# Mutating a minibinder against a VanZ family protein

Target, a VanZ family protein from an Anaerolineales bacterium: MFVKNWTHWVPMAIWMTIIFVFSAQPSDALPSLGVWDILLKKGAHFTAYAILGLLVFRATGEWKRPFLFAFVITVLYAAGDEFHQLFVPGRHGTLRDVLIDMAGGLTGLTILYRARLKQKQTQSPMPMSDRP

Starting minibinder, 77 residues: SEEFSLFADIFEMLFGEDDEDDEEDDEEDEEVFNKVLSSLIEIFIYEPLAYYTGSPEAFKQLFKAYEKFFELYKAVQ

Modelled complex:
């Protein structure tokens, strides 16, 4: 394993810790706002996992299939986080939340992928041969 | 048919291998990465801010952040 620079993995680790801390909160005193509460919580899940997907991609960027590994790791973390919630008092992990997390991660990665493709298509067509 | 194109792009993204030429584009790739990441971070920050404060100003900033992200999405279609 030639990940020599821990700085590429540190943002991923921090973000995973942040997500875990939020998921581990068994008693928030925040008032429920009905539709707004649902939209904000589901939007936060979607956005948090879109960010995670990008941060994992940064950590796996030197791998053969960095988008695949970023998506797989993000999904595994989402499933683990929802499994953990089964043990938190007052919380019920659901497969619907895993699906939202997956959709977020996939969306972030897909936008990044398409943006990188579009950037390459607008660049100079100079030969990109390897030079020793 | 757009759904099929999206699925094909997702498949190529996941199972396609990177070209070795990506090293010459590192600065541009970093700029694209930061642009997408910062857009998502803005949404993530303003969502709880709007919820916790209930402020019309905070919701205005949240919706502006959503508009930014949607413009990014449109730009890469």
């Amino acid at each position: 394993m030639f990940v020599k620079n821990w700085t590429h993995w540190v943002p991923m680790a921090i973000w995973m810790t942040i997500i875990f801390v939020f998921s581990a909160q068994p008693s928030d005193a925040l008032p429920s706002l009905g539709v707004w509460d649902i939209l904000l919580k589901k939007g936060a899940h979607f956005t948090a996992y879109a960010i995670l997907g990008l941060l994992v991609f940064r950590a796996t960027g030197e791998w053969k299939r960095p988008f695949l590994f970023a998506f797989v790791i993000t999904v595994l973390y989402a499933a683990g986080d929802e499994f953990h919630q089964l043990f938190v008092p007052g919380r019920h992990g659901t497969l619907r939340d895993v699906l939202i997390d997956m959709a977020g991660g996939l969306t972030g990665l897909t936008i990044l992928y398409r943006a990188r493709l579009k950037q390459k298509q607008t660049q100079s067509p100079m030969p990109m041969s390897d030079r020793p | 048919s757009e759904e099929f194109s999206l699925f094909a792009d997702i498949f190529e993204m996941l199972f396609g291998e990177d070209d070795e030429d990506d090293e010459e584009d590192d600065e541009e790739d970093e700029e694209v990465f930061n642009k997408v990441l910062s857009s998502l971070i803005e949404i993530f920050i303003y969502e709880p801010l709007a919820y916790y404060t209930g402020s019309p100003e905070a919701f205005k900033q949240l919706f502006k952040a959503y508009e930014k992200f949607f413009e990014l999405y449109k730009a890469v279609q």

The binder's second helix lay along a largely hydrophobic target surface including Thr47, Ile51 and Leu54. Its first helix met target Phe67 and Phe71, its third covered target Ile111, and an acidic loop faced target Arg65 and Lys120. Every outcome here was inferred from computed structures, with nothing measured.

Each candidate mutated the working design, meaning the best binder so far, and was compared with it.

## The helical faces

The first candidate, glutamate 24 to glutamine with isoleucine 43 to phenylalanine, was predicted to be deleterious. Isoleucine had rested against target Thr47, which the ring only grazed, suggesting a poorer fit. Position 24 made no lasting contact either way.

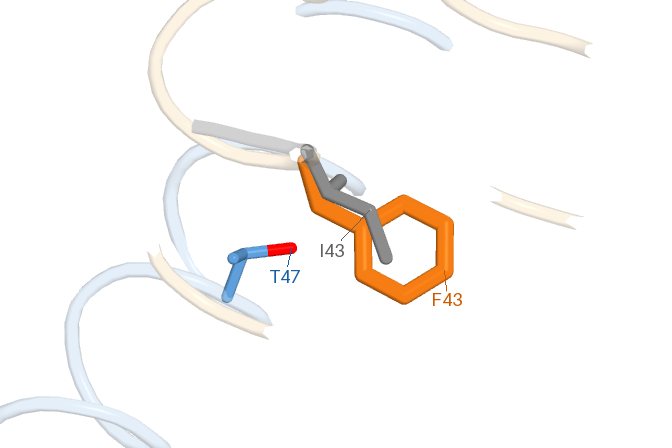
Isoleucine 43 to phenylalanine beside target Thr47, with the old side chain gray, the new orange and the target blue. Each close-up shows one of several predicted models, with close polar atoms joined by dashes; some don't hold up in repeat predictions, and the text doesn't count them.

Leucine 14 to phenylalanine with isoleucine 43 to methionine left predicted affinity about level. The ring kept target Leu68 and Phe71 and added Phe67 and Leu106, while methionine loosened from target Thr47. A gain and a loss may have cancelled.

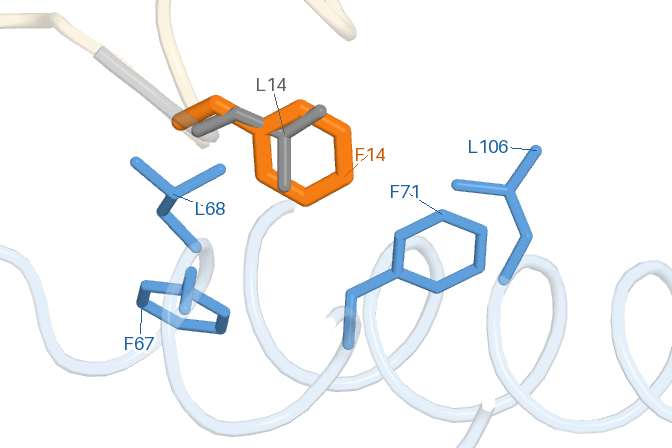
Leucine 14 to phenylalanine among target Phe67, Leu68, Phe71 and Leu106.

Aspartate 21 to leucine plus phenylalanine 33 to leucine was predicted to be neutral. Binder Leu33 lost target Phe57 but held Leu54, Arg58 and Leu112, so a smaller hydrophobe apparently sufficed. Binder Leu21 hardly reached the target.

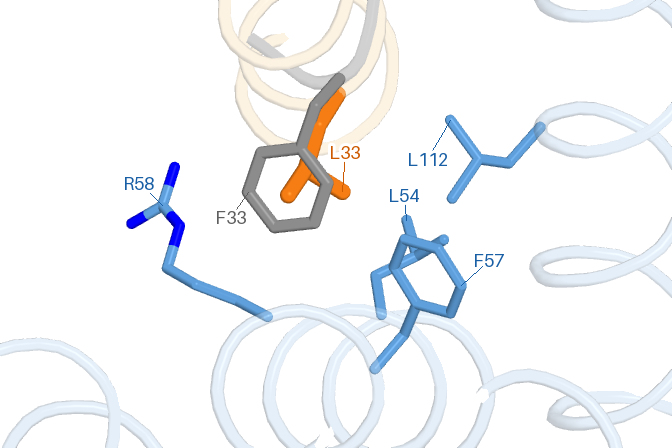
Phenylalanine 33 to leucine near target Leu54, Phe57, Arg58 and Leu112.

With methionine 13 to isoleucine, leucine 40 to valine, tyrosine 51 to phenylalanine and alanine 75 to glycine, predicted affinity held steady. Positions 13 and 40 lost target Leu109 and Leu54 respectively, and glycine dropped a backbone hydrogen bond to target Lys118. Binder Phe51 added target Trp36 and Leu39, perhaps compensating.

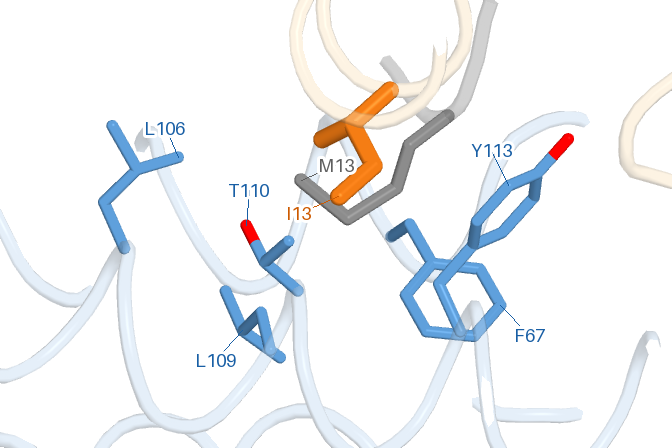
Methionine 13 to isoleucine near target Phe67, Leu109, Thr110 and Tyr113.

Aspartate 25 to serine and isoleucine 41 to leucine were together predicted to be neutral. Leucine kept target Ile51 and reached Trp15, while serine gave up only glancing contacts. The starting sequence remained the working design.

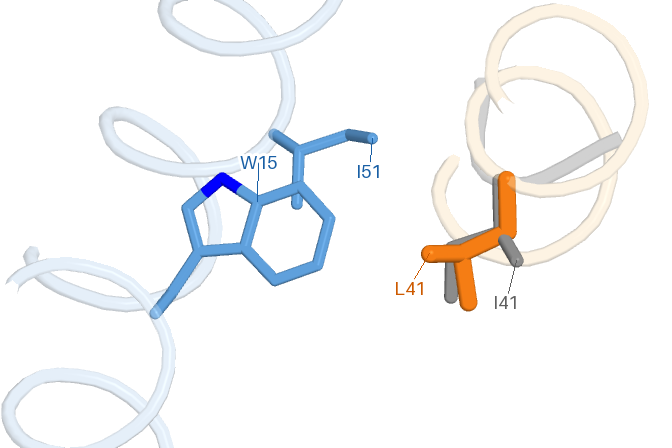
Isoleucine 41 to leucine beside target Trp15 and Ile51.

## The loop and the start of helix 2

The next candidate combined aspartate 25 to leucine, aspartate 29 to phenylalanine, glutamate 47 to glutamine and glutamate 67 to aspartate. Predicted affinity rose, and all four were kept. Position 29 traded a salt bridge with target Arg116 for packing against Phe57, Leu112 and Arg116, while binder Gln47 settled on target Leu40. Positions 25 and 67 made little or no contact. Burying nonpolar surface under the ring was a plausible cause, though no mutation was isolated.

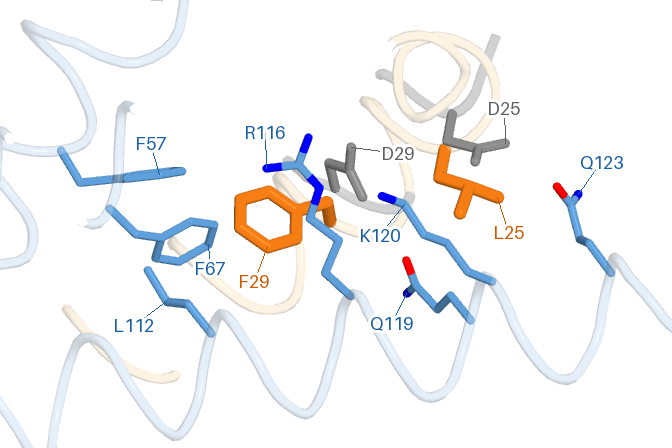
Aspartate 29 to phenylalanine and aspartate 25 to leucine near target Phe57, Leu112, Arg116 and Gln119.

Aspartate 19 to glutamate, phenylalanine 29 to methionine, glutamate 30 to leucine and phenylalanine 44 to valine made little difference to predicted affinity. Methionine still covered target Leu112 and Arg116. Valine kept only target Trp15 from a broad patch including Phe22 and Thr47, and the contacts did not explain why that was tolerated.

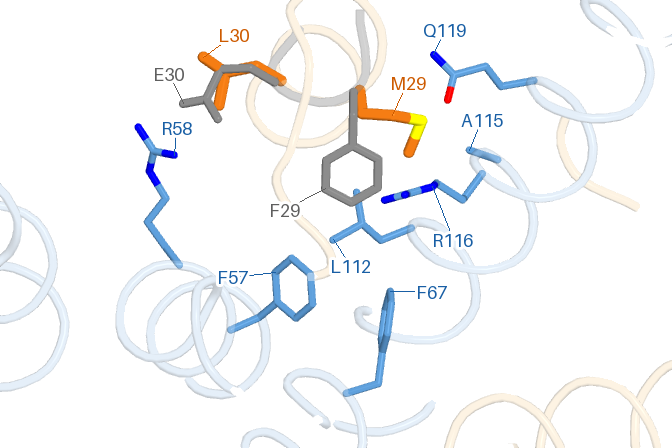
Phenylalanine 29 to methionine and glutamate 30 to leucine near target Arg58, Leu112 and Arg116.

Aspartate 18 to proline with leucine 72 to isoleucine was predicted to be beneficial, and both entered the working design. Proline lay against target Lys64 as well as Arg65, and binder Asp19 gained salt bridges to target Arg116 and Lys120. Proline restricts the backbone and may have steadied the loop, although binder Ile72, now brushing target Ile111, could have contributed.

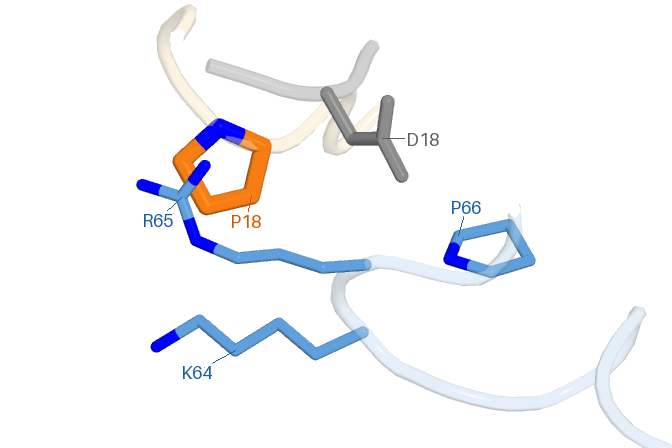
Aspartate 18 to proline beside target Lys64, Arg65 and Pro66.

After phenylalanine 33 to glutamate, tyrosine 52 to aspartate and phenylalanine 69 to asparagine, predicted affinity fell sharply. Glutamate formed a salt bridge with target Arg58 but left Leu54. Position 52 lost its packing and its hydrogen bond to the backbone of target Pro31, and position 69 nearly released target Ile111. The charge pair apparently could not replace three aromatic rings.

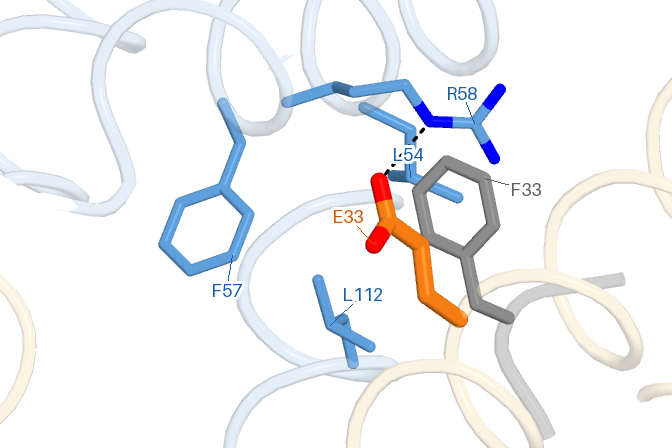
Phenylalanine 33 to glutamate near target Leu54, Arg58 and Leu112.

Aspartate 19 to phenylalanine, aspartate 21 to glutamine and glutamate 23 to aspartate were predicted to be neutral overall. The ring spread over target Phe67, Tyr113 and Leu117, while binder Asp23 took over the salt bridges to target Arg116 and Lys120, possibly standing in for the lost acid.

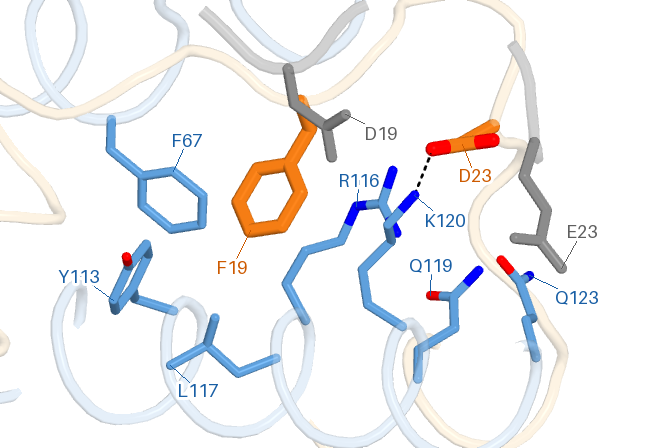
Aspartate 19 to phenylalanine and glutamate 23 to aspartate near target Tyr113, Arg116 and Lys120.

## The middle of helix 2

Phenylalanine 15 to tyrosine, phenylalanine 29 to tyrosine, leucine 40 to tyrosine and glutamine 47 to isoleucine were predicted to be strongly deleterious together. Yet binder Tyr29 added a hydrogen bond to the backbone of target Leu112, and binder Tyr40 reached target Leu54 and Gly108. The loop lost contacts with target Arg116 and Gln119, so the added bulk may have shifted the binder.

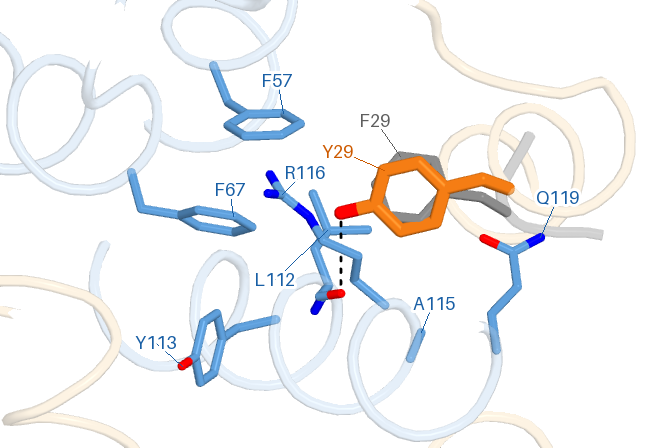
Phenylalanine 29 to tyrosine among target Phe57, Leu112, Ala115 and Arg116.

Phenylalanine 15 to tyrosine, glutamate 23 to lysine and leucine 40 to isoleucine lowered predicted affinity. Isoleucine kept the same target partners, Thr47, Ala50 and Ile51, while the loop's salt bridges rearranged. Either isoleucine's branching near the backbone or lysine's charge beside a basic surface could have been responsible.

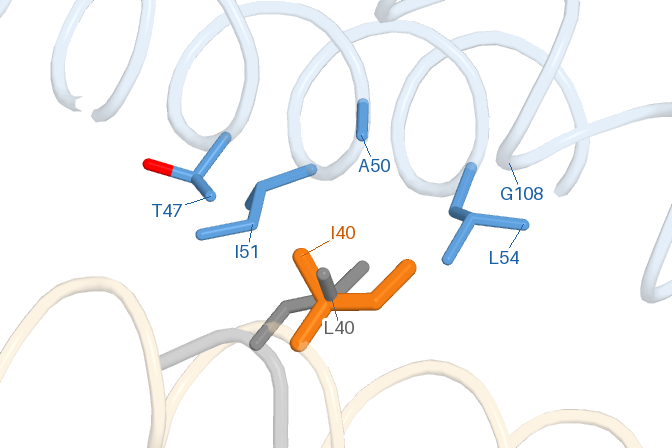
Leucine 40 to isoleucine against target Thr47, Ala50 and Ile51.

With phenylalanine 15 to isoleucine, leucine 40 to lysine and isoleucine 43 to threonine, predicted affinity dropped steeply. No reliable binding arrangement emerged, leaving the new contacts unknown. Placing a charge where leucine had covered target Ala50 and Ile51 was a likely liability.

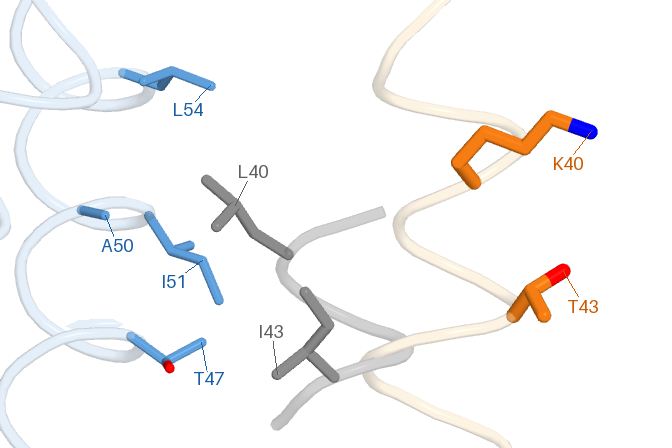
Leucine 40 to lysine and isoleucine 43 to threonine, overlaid on the earlier pose near target Thr47, Ala50 and Ile51.

## Around the target's basic residues

Proline 18 to tryptophan with glutamine 77 to tyrosine was predicted to be deleterious. Tryptophan reached target Pro66, Phe67 and Arg116, but binder Asp19 lost both salt bridges. Tyrosine replaced a hydrogen bond to target Arg114 with packing. The lost polar contacts may have outweighed the added surface.

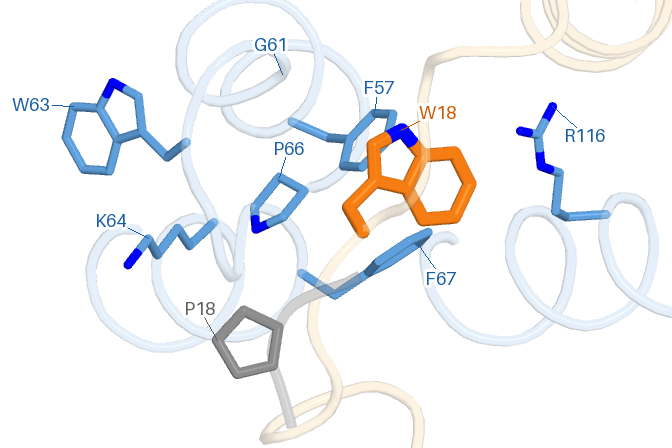
Proline 18 to tryptophan near target Lys64, Pro66 and Phe67, with the old binder overlaid on the new pose.

Glutamate 12 to asparagine, glutamate 30 to tyrosine and phenylalanine 33 to tyrosine raised predicted affinity, and all three were carried forward. Binder Tyr33 stopped packing against target Arg58 but kept Leu54 and Leu112, adding a hydrogen bond to the Leu54 backbone. That bond seemed the likeliest contributor, since positions 12 and 30 remained peripheral, but it was not tested alone.

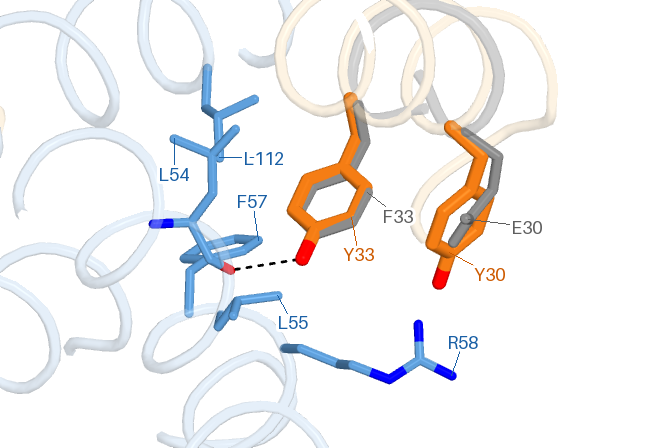
Phenylalanine 33 to tyrosine and glutamate 30 to tyrosine near target Leu54, Arg58 and Leu112.

## Helix 3 and the far end of helix 2

Glutamate 2 to glutamine, isoleucine 41 to valine, glutamine 47 to glutamate and valine 76 to threonine sent predicted affinity far lower. Threonine, valine's polar near-twin, lost target Ile111, while binder Val41 still met target Ile51. Weaker hydrophobic packing, the restored charge at 47 and lost loop contacts could all have mattered.

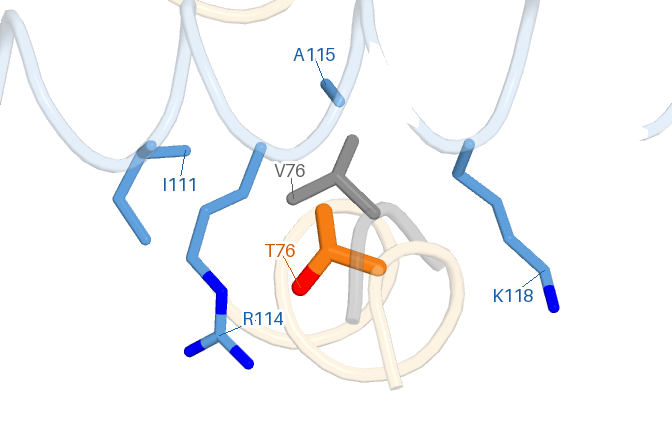
Valine 76 to threonine beside target Ile111, Arg114 and Ala115.

Asparagine 12 to alanine, proline 18 to glutamate, isoleucine 43 to tyrosine and alanine 75 to isoleucine were predicted to be deleterious. Tyrosine added target Gly43 and Ala44, but other helix 2 residues lost contacts, hinting at crowding. Glutamate also gave up proline's packing against target Lys64 and Arg65.

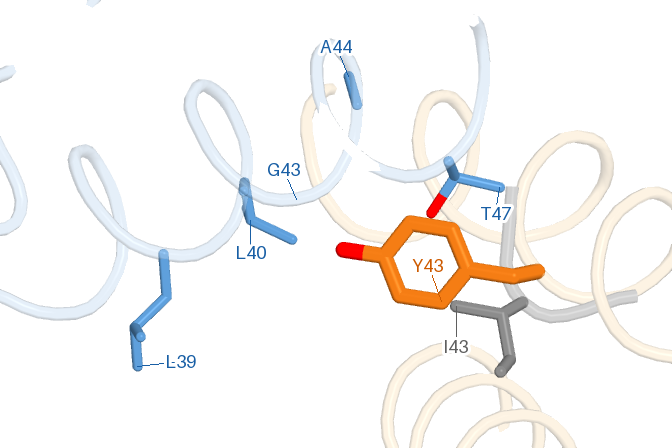
Isoleucine 43 to tyrosine against target Gly43, Ala44 and Thr47.

For phenylalanine 29 to aspartate, glutamine 47 to asparagine and valine 76 to isoleucine, the fall in predicted affinity was large. Isoleucine kept valine's partners. Aspartate regained its salt bridge to target Arg116 but abandoned Phe57, Leu112 and Ala115, and binder Asp19 lost its bridges. Uncovering that nonpolar patch was probably costly.

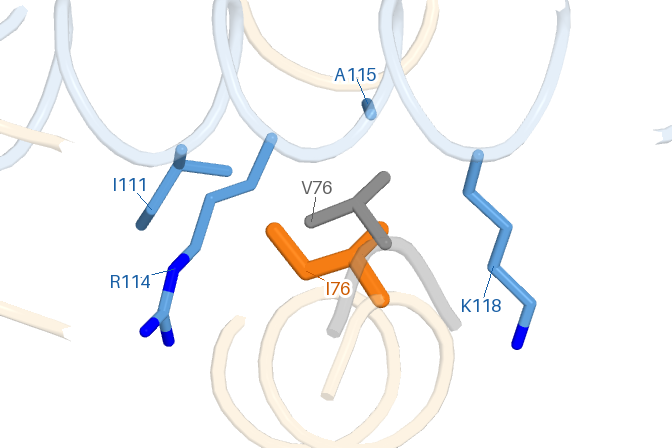
Valine 76 to isoleucine beside target Ile111, Arg114 and Ala115.

## The whole interface

The best design was the candidate that introduced Asn12, Tyr30 and Tyr33, inheriting Pro18, Leu25, Phe29, Gln47, Asp67 and Ile72. Its predicted affinity was far above that of the starting binder.

Final sequence: SEEFSLFADIFNMLFGEPDEDDEELDEEFYEVYNKVLSSLIEIFIYQPLAYYTGSPEAFKQLFKAYDKFFEIYKAVQ

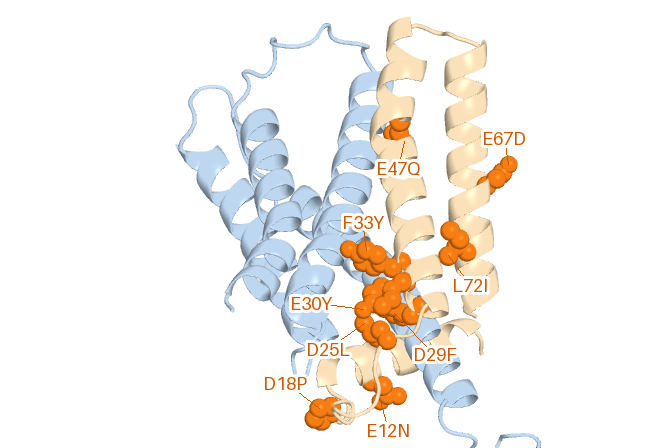
The final complex, with the target pale blue, the binder pale orange and mutated side chains as orange spheres.

The predictions favored a hydrophobic face on binder helix 2: a large nonpolar residue at 29, tyrosine at 33 for packing and a hydrogen bond, leucine at 40, and aliphatic residues at 41 and 43. Around it, they favored keeping binder Tyr52, Phe69 and Val76, hydrophobes at 13 and 14, and Pro18 in a loop offering an acid to target Arg116 and Lys120.

They disfavored charged or small polar replacements at the hydrophobic positions, and aromatic rings at 40 or 43. Because mutations came in groups, these preferences remained inferences, and extra contacts alone were a poor guide to predicted affinity.